The target is a putative outer membrane protein from Sphingobacteriaceae.

Target sequence: MKKYLIFAFVYLTISHFVLSCSDDDDTNPVMMDNQTFVSTAASSNQFEIMAGAQAVEKGSAEAVRSYGEHMVNDHGKAGEELKAIAETQGFTVPMELAAKEKANLDQLTPLTGEAFDKAFAQIMVKSHEDAVLLFSEAASQSGVPNSALRTWANEKLPTLEAHLEDAKALNTQINP

Starting minibinder sequence: PLSPSERANLFRMLRAVFFRMGLAIEIYAEARRENGGPSEEDEAAFERAMGHSLEAAASIVSAYRRRAAQ

A model of the two together, with the target as the first chain:
Amino acid sequence: MKKYLIFAFVYLTISHFVLSCSDDDDTNPVMMDNQTFVSTAASSNQFEIMAGAQAVEKGSAEAVRSYGEHMVNDHGKAGEELKAIAETQGFTVPMELAAKEKANLDQLTPLTGEAFDKAFAQIMVKSHEDAVLLFSEAASQSGVPNSALRTWANEKLPTLEAHLEDAKALNTQINP
Amino acid sequence: PLSPSERANLFRMLRAVFFRMGLAIEIYAEARRENGGPSEEDEAAFERAMGHSLEAAASIVSAYRRRAAQ
Repeated sequence: MKKYLIFAFVYLTISHFVLSCSDDDDTNPVMMDNQTFVSTAASSNQFEIMAGAQAVEKGSAEAVRSYGEHMVNDHGKAGEELKAIAETQGFTVPMELAAKEKANLDQLTPLTGEAFDKAFAQIMVKSHEDAVLLFSEAASQSGVPNSALRTWANEKLPTLEAHLEDAKALNTQINP
Repeated sequence: PLSPSERANLFRMLRAVFFRMGLAIEIYAEARRENGGPSEEDEAAFERAMGHSLEAAASIVSAYRRRAAQ
């Protein structure tokens, strides 16, 4: 009997806390770390360049090869921009891929033909979903403290969103 | 043979890969200047980064060599 009243009380308090909890407290918080954003964005850009180069060479569908060219060119430019900001602002751009990007590249590298195309299209959707979320968070009010990084993240969002929409269209074509 | 726009695109793509290779070289050169020099981990990381970049450059060149032959 009393066990159910205790559980109901705890459930009600948790529900009230969760339902009435607002995240609009401007006195919060630890924001996204500048160096962590630089490192994560660099890994994403470097992955898109390397995966894009694979698609340019071994993509079976013309749409896959064309998308790969866009990835090399646009993420190449973004990488140069990020390095310039990092140099000016005192951040380090790492040369290695993070574990997620390394795993994705390792998945693509042995694939050829239609198997490459299918995996590439799926990975491009997921990697750009992740990138749009990362850059949206970095550009937000509670994003990175550094104003140059925040402005740059905001400037890149339209391109990343376009890349995501193109990746979804590619994936529908390749994986109907 | 490659059109002018295909040559320009080849250049832009190779520039993107070369910039990444330059980053890896810069980081390794700094490790060499520091006390103790590069660690085994620094050596392995440099080899991996150079390997990935060389493969990307070779992929781009291979694709455009085929286009030039068409």

None of these binders has been made or assayed, so every structure and every effect on binding is a prediction.

## Variant 1: R12I/R66H

The binder substitutions R12I/R66H are predicted to be severely damaging relative to the starting design, which serves as the baseline. In that design, R12 on helix 1 grazes target N73, and R66 on helix 2 hydrogen-bonds to the backbone of target E57. Shorter side chains may not span these gaps, but the variant yields no reliable binding pose, so the cause is uncertain. The baseline stays.

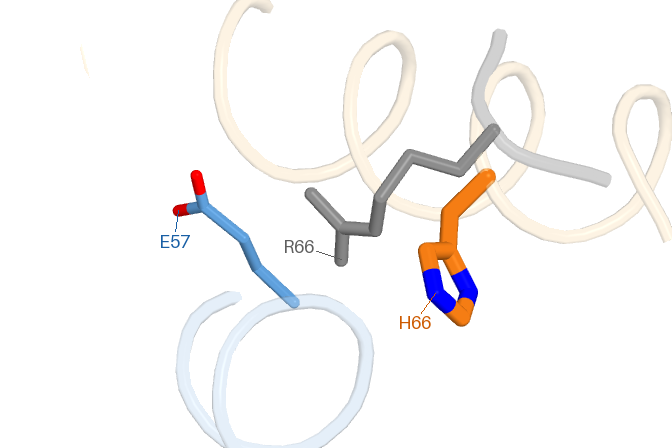
R66H near target E57, with the variant overlaid on the earlier pose and the old side chain in gray, the new in orange and target residues in blue. Throughout, dashed lines are the polar contacts of just the one model drawn; a bond that most other predictions lack is treated as absent in the text.

## Variant 2: M13N/I27T

M13N/I27T is predicted to be highly damaging and is discarded. Both positions lie on binder helix 1, where M13 rests against target E69 and V72, and I27 against target P94 and M95. Smaller, more polar replacements could weaken this packing, although the variant has no dependable placement on the target from which to judge either one.

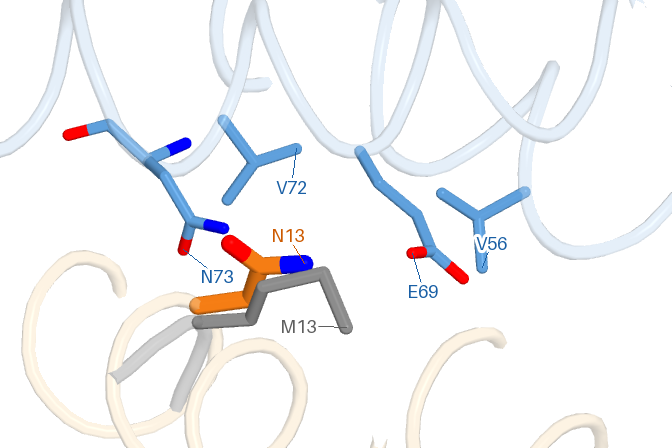
M13N overlaid on the earlier pose, with target V56, E69, V72 and N73.

## Variant 3: F19H/R67T

With F19H/R67T, the predicted effect is strongly damaging, and the baseline holds. Binder H19 lies against target E80 and K83, as the phenylalanine did. On helix 2, however, T67 is short and uncharged and cannot reproduce the arginine's salt bridge to target E69. The pose shifts, and binder S62 loses its hydrogen bond to target E57. The missing salt bridge is a plausible cause, though F19H may contribute.

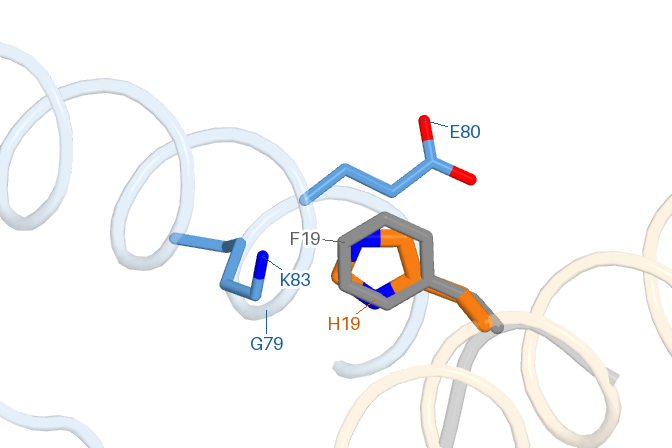
F19H with target G79, E80 and K83.

## Variant 4: A56T

A56T alone is predicted to be severely damaging, so it is not kept. Binder A56, on helix 2, only brushes target A53, yet with threonine there the complex has no trustworthy pose. A side chain branched close to the backbone may crowd this spot or suit the helix less well, at least in this design. A light contact does not guarantee that a position is free to change.

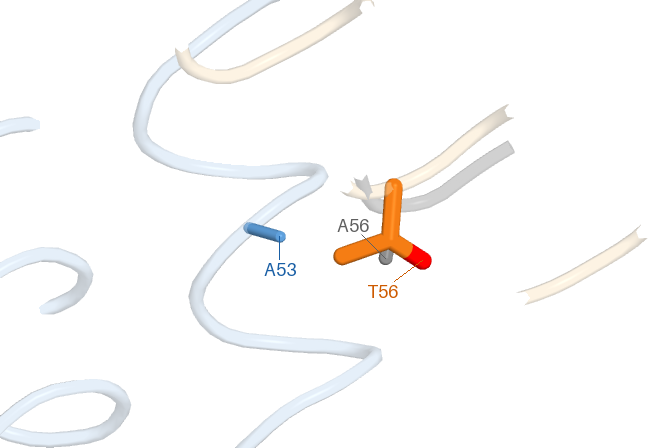
A56T with target A53.

## Variant 5: V17M

The substitution V17M is predicted to be very damaging and is dropped. On helix 1, the valine skims target I49, while methionine reaches target A53 and V72 too without packing firmly. Binder R20 and L23 gain contact with target M95, but binder S59 and S62 lose their hydrogen bonds to target E57, and binder I60 leaves target A53. The longer side chain may be nudging helix 2 out of place.

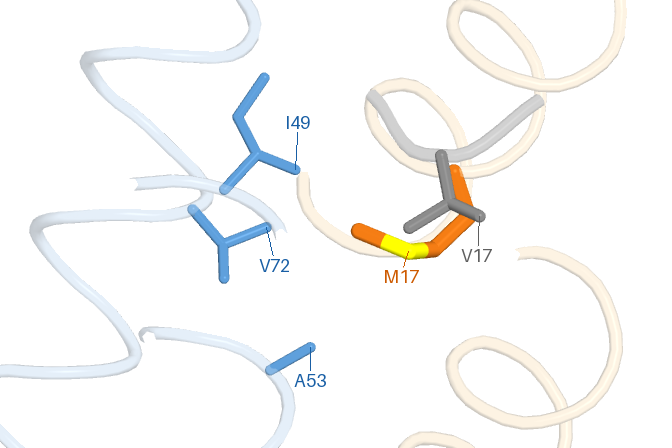
V17M with target I49, A53 and V72.

## Variant 6: R20Q/F46I

R20Q/F46I is predicted to be strongly advantageous and becomes the baseline. Binder R20 packed against target Q46 and M50 and hydrogen-bonded to the backbone of target M95. Glutamine gives up that bond and settles against target Q46 and I49. On helix 2, binder I46 packs against M95, which the phenylalanine hardly reached, and binder R12 now leans on target N73.

A neutral side chain may suit the hydrophobic surroundings of position 20 better, and isoleucine may fit the methionine more snugly than a flat ring. Because the substitutions arrive together, neither can take the credit.

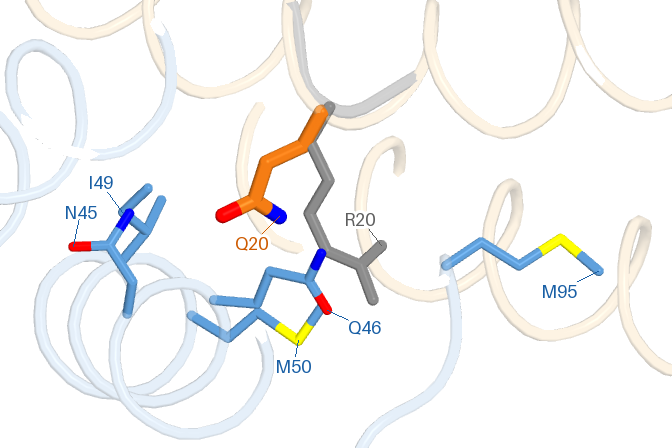
R20Q with target N45, Q46, I49, M50 and M95.

## Variant 7: I27G/Y64M

Against the new baseline, I27G/Y64M is predicted to be damaging and is set aside. Glycine removes the side chain that covered target M95, and it also tends to destabilize helices. Binder M64 lacks the tyrosine's hydrogen bond to target E69 and scarcely meets that residue. The pose moves, bringing binder F19 onto target G79, but this apparently does not make up for the weakened contacts.

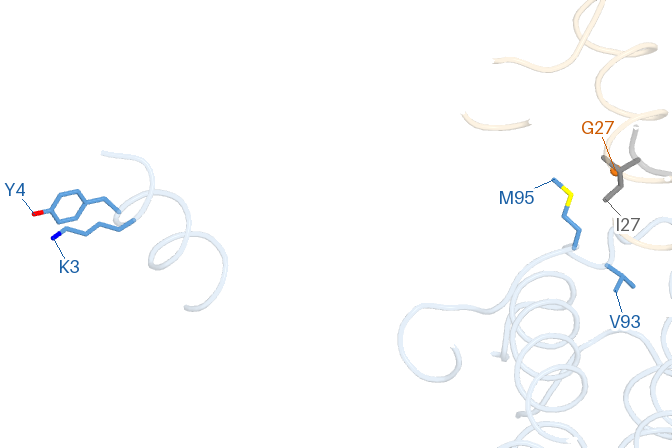
I27G with target K3, Y4, V93 and M95.

## Variant 8: H52W/I60F

For H52W/I60F the prediction is damaging, leaving the baseline in place. Both helix 2 side chains grow: W52 adds target I49 to the histidine's contact with M50, and F60 extends from target A53 to V56 and V72. Binder M13 gains contacts too, but binder R12 slips off target N73, and binder S59 and S62 lose their hydrogen bonds to target E57. The extra bulk may improve local packing while disturbing polar contacts nearby.

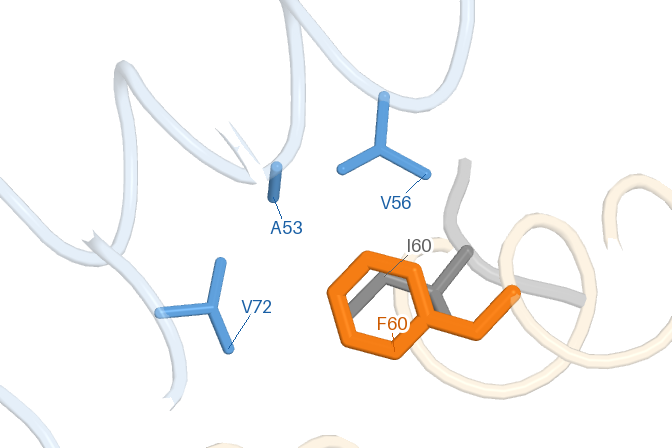
I60F with target A53, V56 and V72.

## Variant 9: A45E/A63T

A45E/A63T is predicted to be heavily damaging and is not carried forward. These helix 2 positions keep their partners, with E45 against target E96 and T63 against target V56, while binder S62 lets go of target E57. Glutamate beside glutamate may be repulsive, and threonine may need more room than alanine. Either could account for the result.

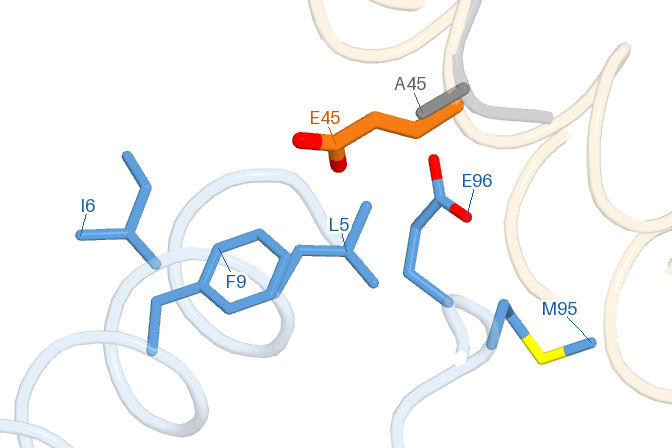
A45E with target L5, I6, F9, M95 and E96.

## Variant 10: N9T

On its own, N9T is predicted to be damaging, and the baseline is retained. Binder N9, near the start of helix 1, hydrogen-bonds to target E69 and N73. Threonine makes only glancing contact with them, and binder R12 also comes away from N73. The asparagine amide can both donate and accept hydrogen bonds, and it probably has a reach that threonine's hydroxyl lacks.

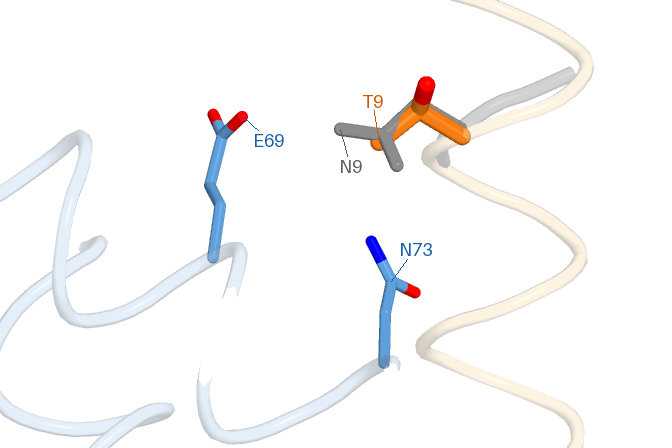
N9T with target E69 and N73.

## Variant 11: I27V

I27V is predicted to be advantageous and is adopted into the baseline alongside R20Q/F46I. Valine is one carbon smaller and still packs against target M95. Binder L23 now joins it there, binder Q20 trades target Q46 for M50, and binder H52 leaves M50. Trimming the side chain may let helix 1 sit more comfortably against the target's loop while preserving the coverage that glycine lost.

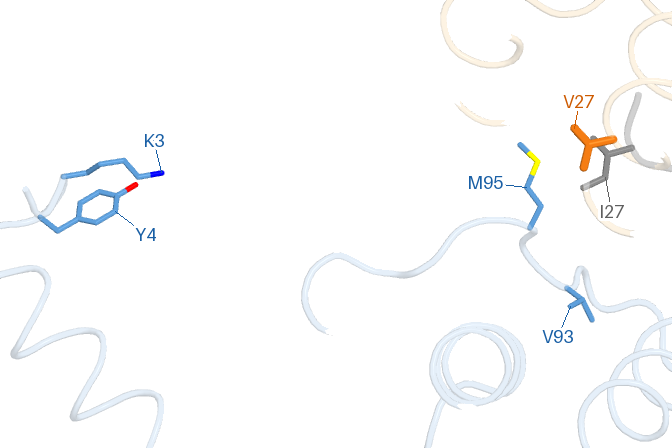
I27V with target K3, Y4, V93 and M95.

## Variant 12: L23F

The prediction for L23F is damaging, so leucine stays. Phenylalanine touches the same target residues, K83, V93 and M95, but the pose changes. Binder E26 loses its salt bridge to K83, binder A24 leaves M95, and binder H52 replaces Q20 against target M50. The rigid ring is probably too bulky for this part of helix 1 to seat as before.

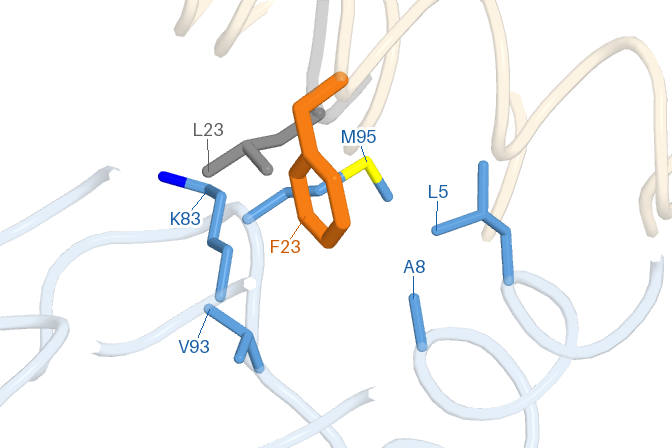
L23F with target L5, A8, K83, V93 and M95, with the old binder overlaid on the new pose.

## Variant 13: N9T/A56T

Combining N9T/A56T is predicted to be severely damaging, and the baseline is unchanged. Binder T9 rests on target E69 without the asparagine's hydrogen bonds. Binder T56 brushes target I49 as well as the alanine's neighbors, M50 and A53. Despite some new contacts, including a hydrogen bond from binder Q20 to the backbone of target Q46, packing is lost at target N73, M50 and M95. The result agrees with each substitution's earlier behavior alone.

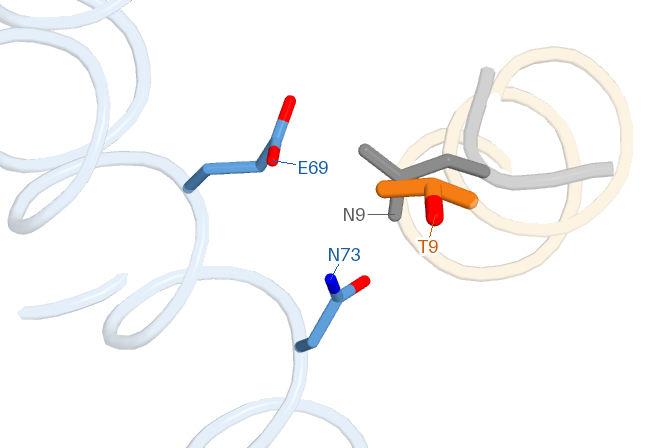
N9T with target E69 and N73.

## Variant 14: V27T/S59F

V27T/S59F is predicted to be tolerated, with essentially no net change, and does not replace the baseline. Threonine resembles valine in shape and stays against target M95, although binder A24 loses that contact. On helix 2, F59 exchanges the serine's hydrogen bond to target E57 for broad packing across target A53, Q54, E57 and K58. E57 gains a salt bridge with binder R66 and a hydrogen bond to the backbone of binder A63. Both substitutions could be neutral, or their effects could cancel.

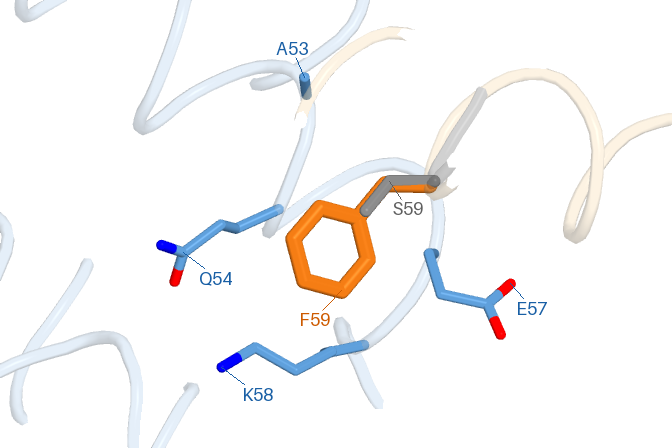
S59F with target A53, Q54, E57 and K58.

## Variant 15: H52Q/Y64F

H52Q/Y64F is predicted to be tolerated but brings no gain, so the baseline stands. Binder Q52 loses the histidine's packing against target L105 and only grazes M50. Without a hydroxyl, binder F64 cannot hydrogen-bond to target E69. Packing redistributes: binder M13, A16 and F19 gain contacts as Q20, A24 and A45 lose some. The original contacts at 52 and 64 thus appear dispensable here, perhaps because helix 1 compensates.

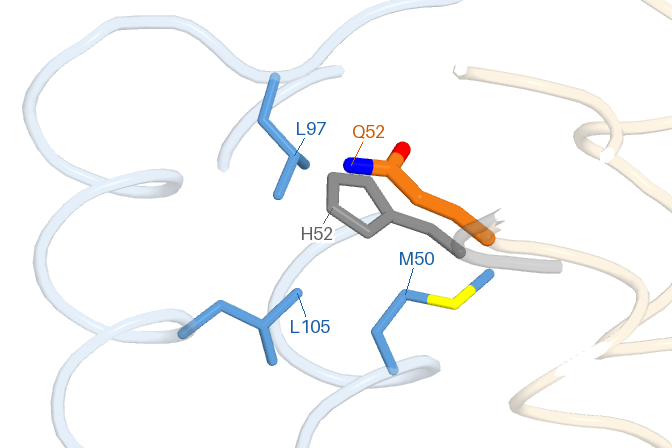
H52Q with target M50, L97 and L105.

## Variant 16: A56T/S59F

The pair A56T/S59F is predicted to be tolerated, level with the baseline, and is not adopted. Binder T56 again sits lightly against target I49, M50 and A53, while F59 trades the serine's hydrogen bond for packing on target A53, Q54, E57 and K58. Binder R15, A16 and F19 gain packing, and A24 and H52 lose it. Since A56T was predicted to be very costly in other backgrounds, the phenylalanine may be offsetting a penalty.

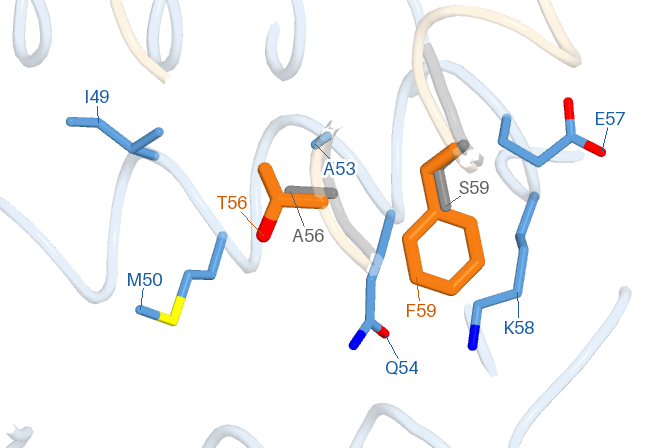
S59F and A56T with target I49, M50, A53, Q54, E57 and K58.

## Variant 17: F19M/A49L

F19M/A49L is predicted to be strongly damaging and is discarded. Binder M19 keeps contact with target E80 but loses K83, whose long side chain lay against the phenylalanine ring. On helix 2, L49 meets target M95 as alanine did, and binder Q20 moves from target M50 to Q46. Loss of the flat ring, crowding around M95, or both may be responsible.

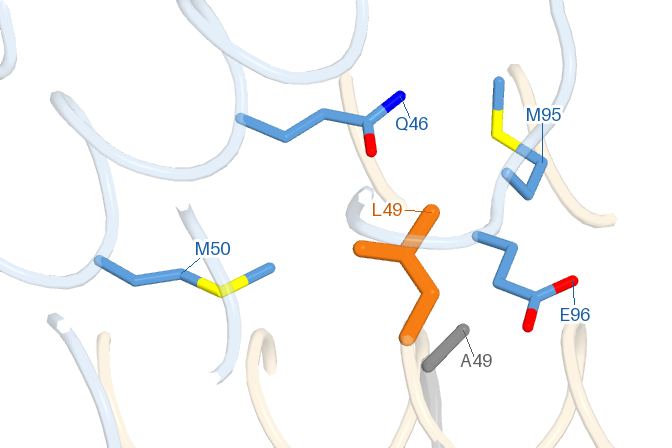
A49L with target Q46, M50, M95 and E96.

## Variant 18: N9T/S59F

With N9T/S59F, the change is predicted to be tolerated, neither better nor worse, and the baseline remains. Binder T9 again loses the hydrogen bonds to target E69 and N73, and binder R12 leaves N73. F59 gives up the serine's hydrogen bond and spreads over target A53, Q54, E57 and K58, while binder A63 and R66 gain polar contacts with E57. N9T alone was unfavorable on an earlier baseline, so S59F may again be compensating, though it is never examined by itself.

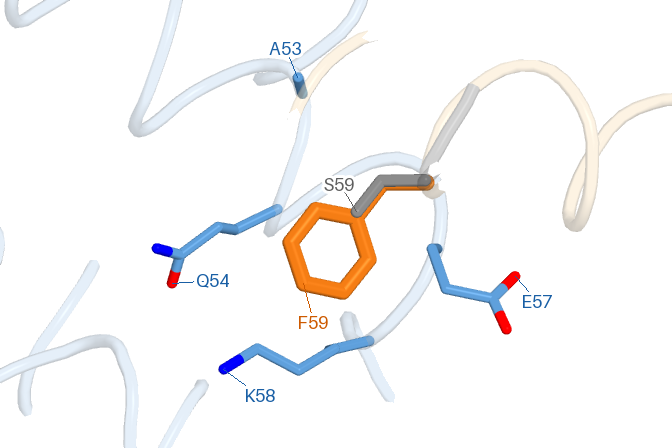
S59F with target A53, Q54, E57 and K58.

## The resulting design

The best design carries R20Q/I27V/F46I. It is predicted to be a large improvement on the start, with a confidently modelled interface.

Final sequence: PLSPSERANLFRMLRAVFFQMGLAIEVYAEARRENGGPSEEDEAAIERAMGHSLEAAASIVSAYRRRAAQ

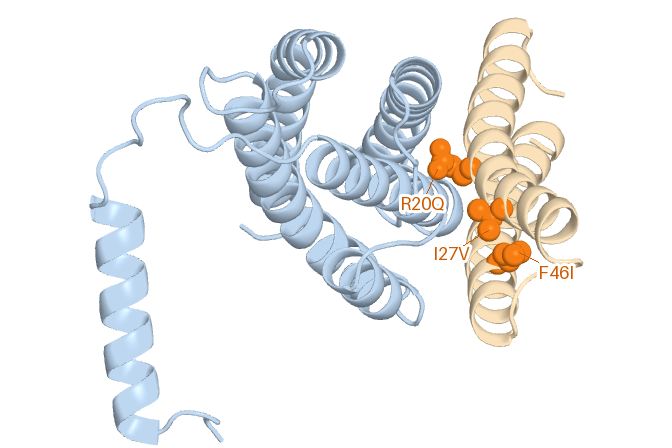
The final complex, with the target in pale blue, the binder in pale orange and side chains that differ from the start as orange spheres.

## What the target wants from a binder

The predictions favor a close, uncrowded fit around target M95, supplied by binder L23, A24, V27, I46 and A49. Valine does better than isoleucine at 27, and leucine better than phenylalanine at 23. A neutral Q20 against target I49 and M50 is favored together with I46.

Along the target's helices, the predictions favor keeping binder N9 for hydrogen bonds to E69 and N73, and S62 for its hydrogen bond to E57, which is lost only in damaging variants. Binder M13 packs against target V72 and F19 against E80 and K83, although neither is changed in isolation. The design also keeps salt bridges from binder R15, R48 and R67 to target E80, E96 and E69, and from binder E26 to target K83. Binder positions 52 and 64 look more forgiving, and phenylalanine at 59 may buffer losses elsewhere.

The predictions disfavor methionine at binder position 17, and threonine at 9 or 56 unless F59 accompanies it. Less certainly, since the evidence comes from paired substitutions, they argue against extra bulk at 49, 60 and 63, glycine at 27, and an acidic side chain at 45 facing target E96.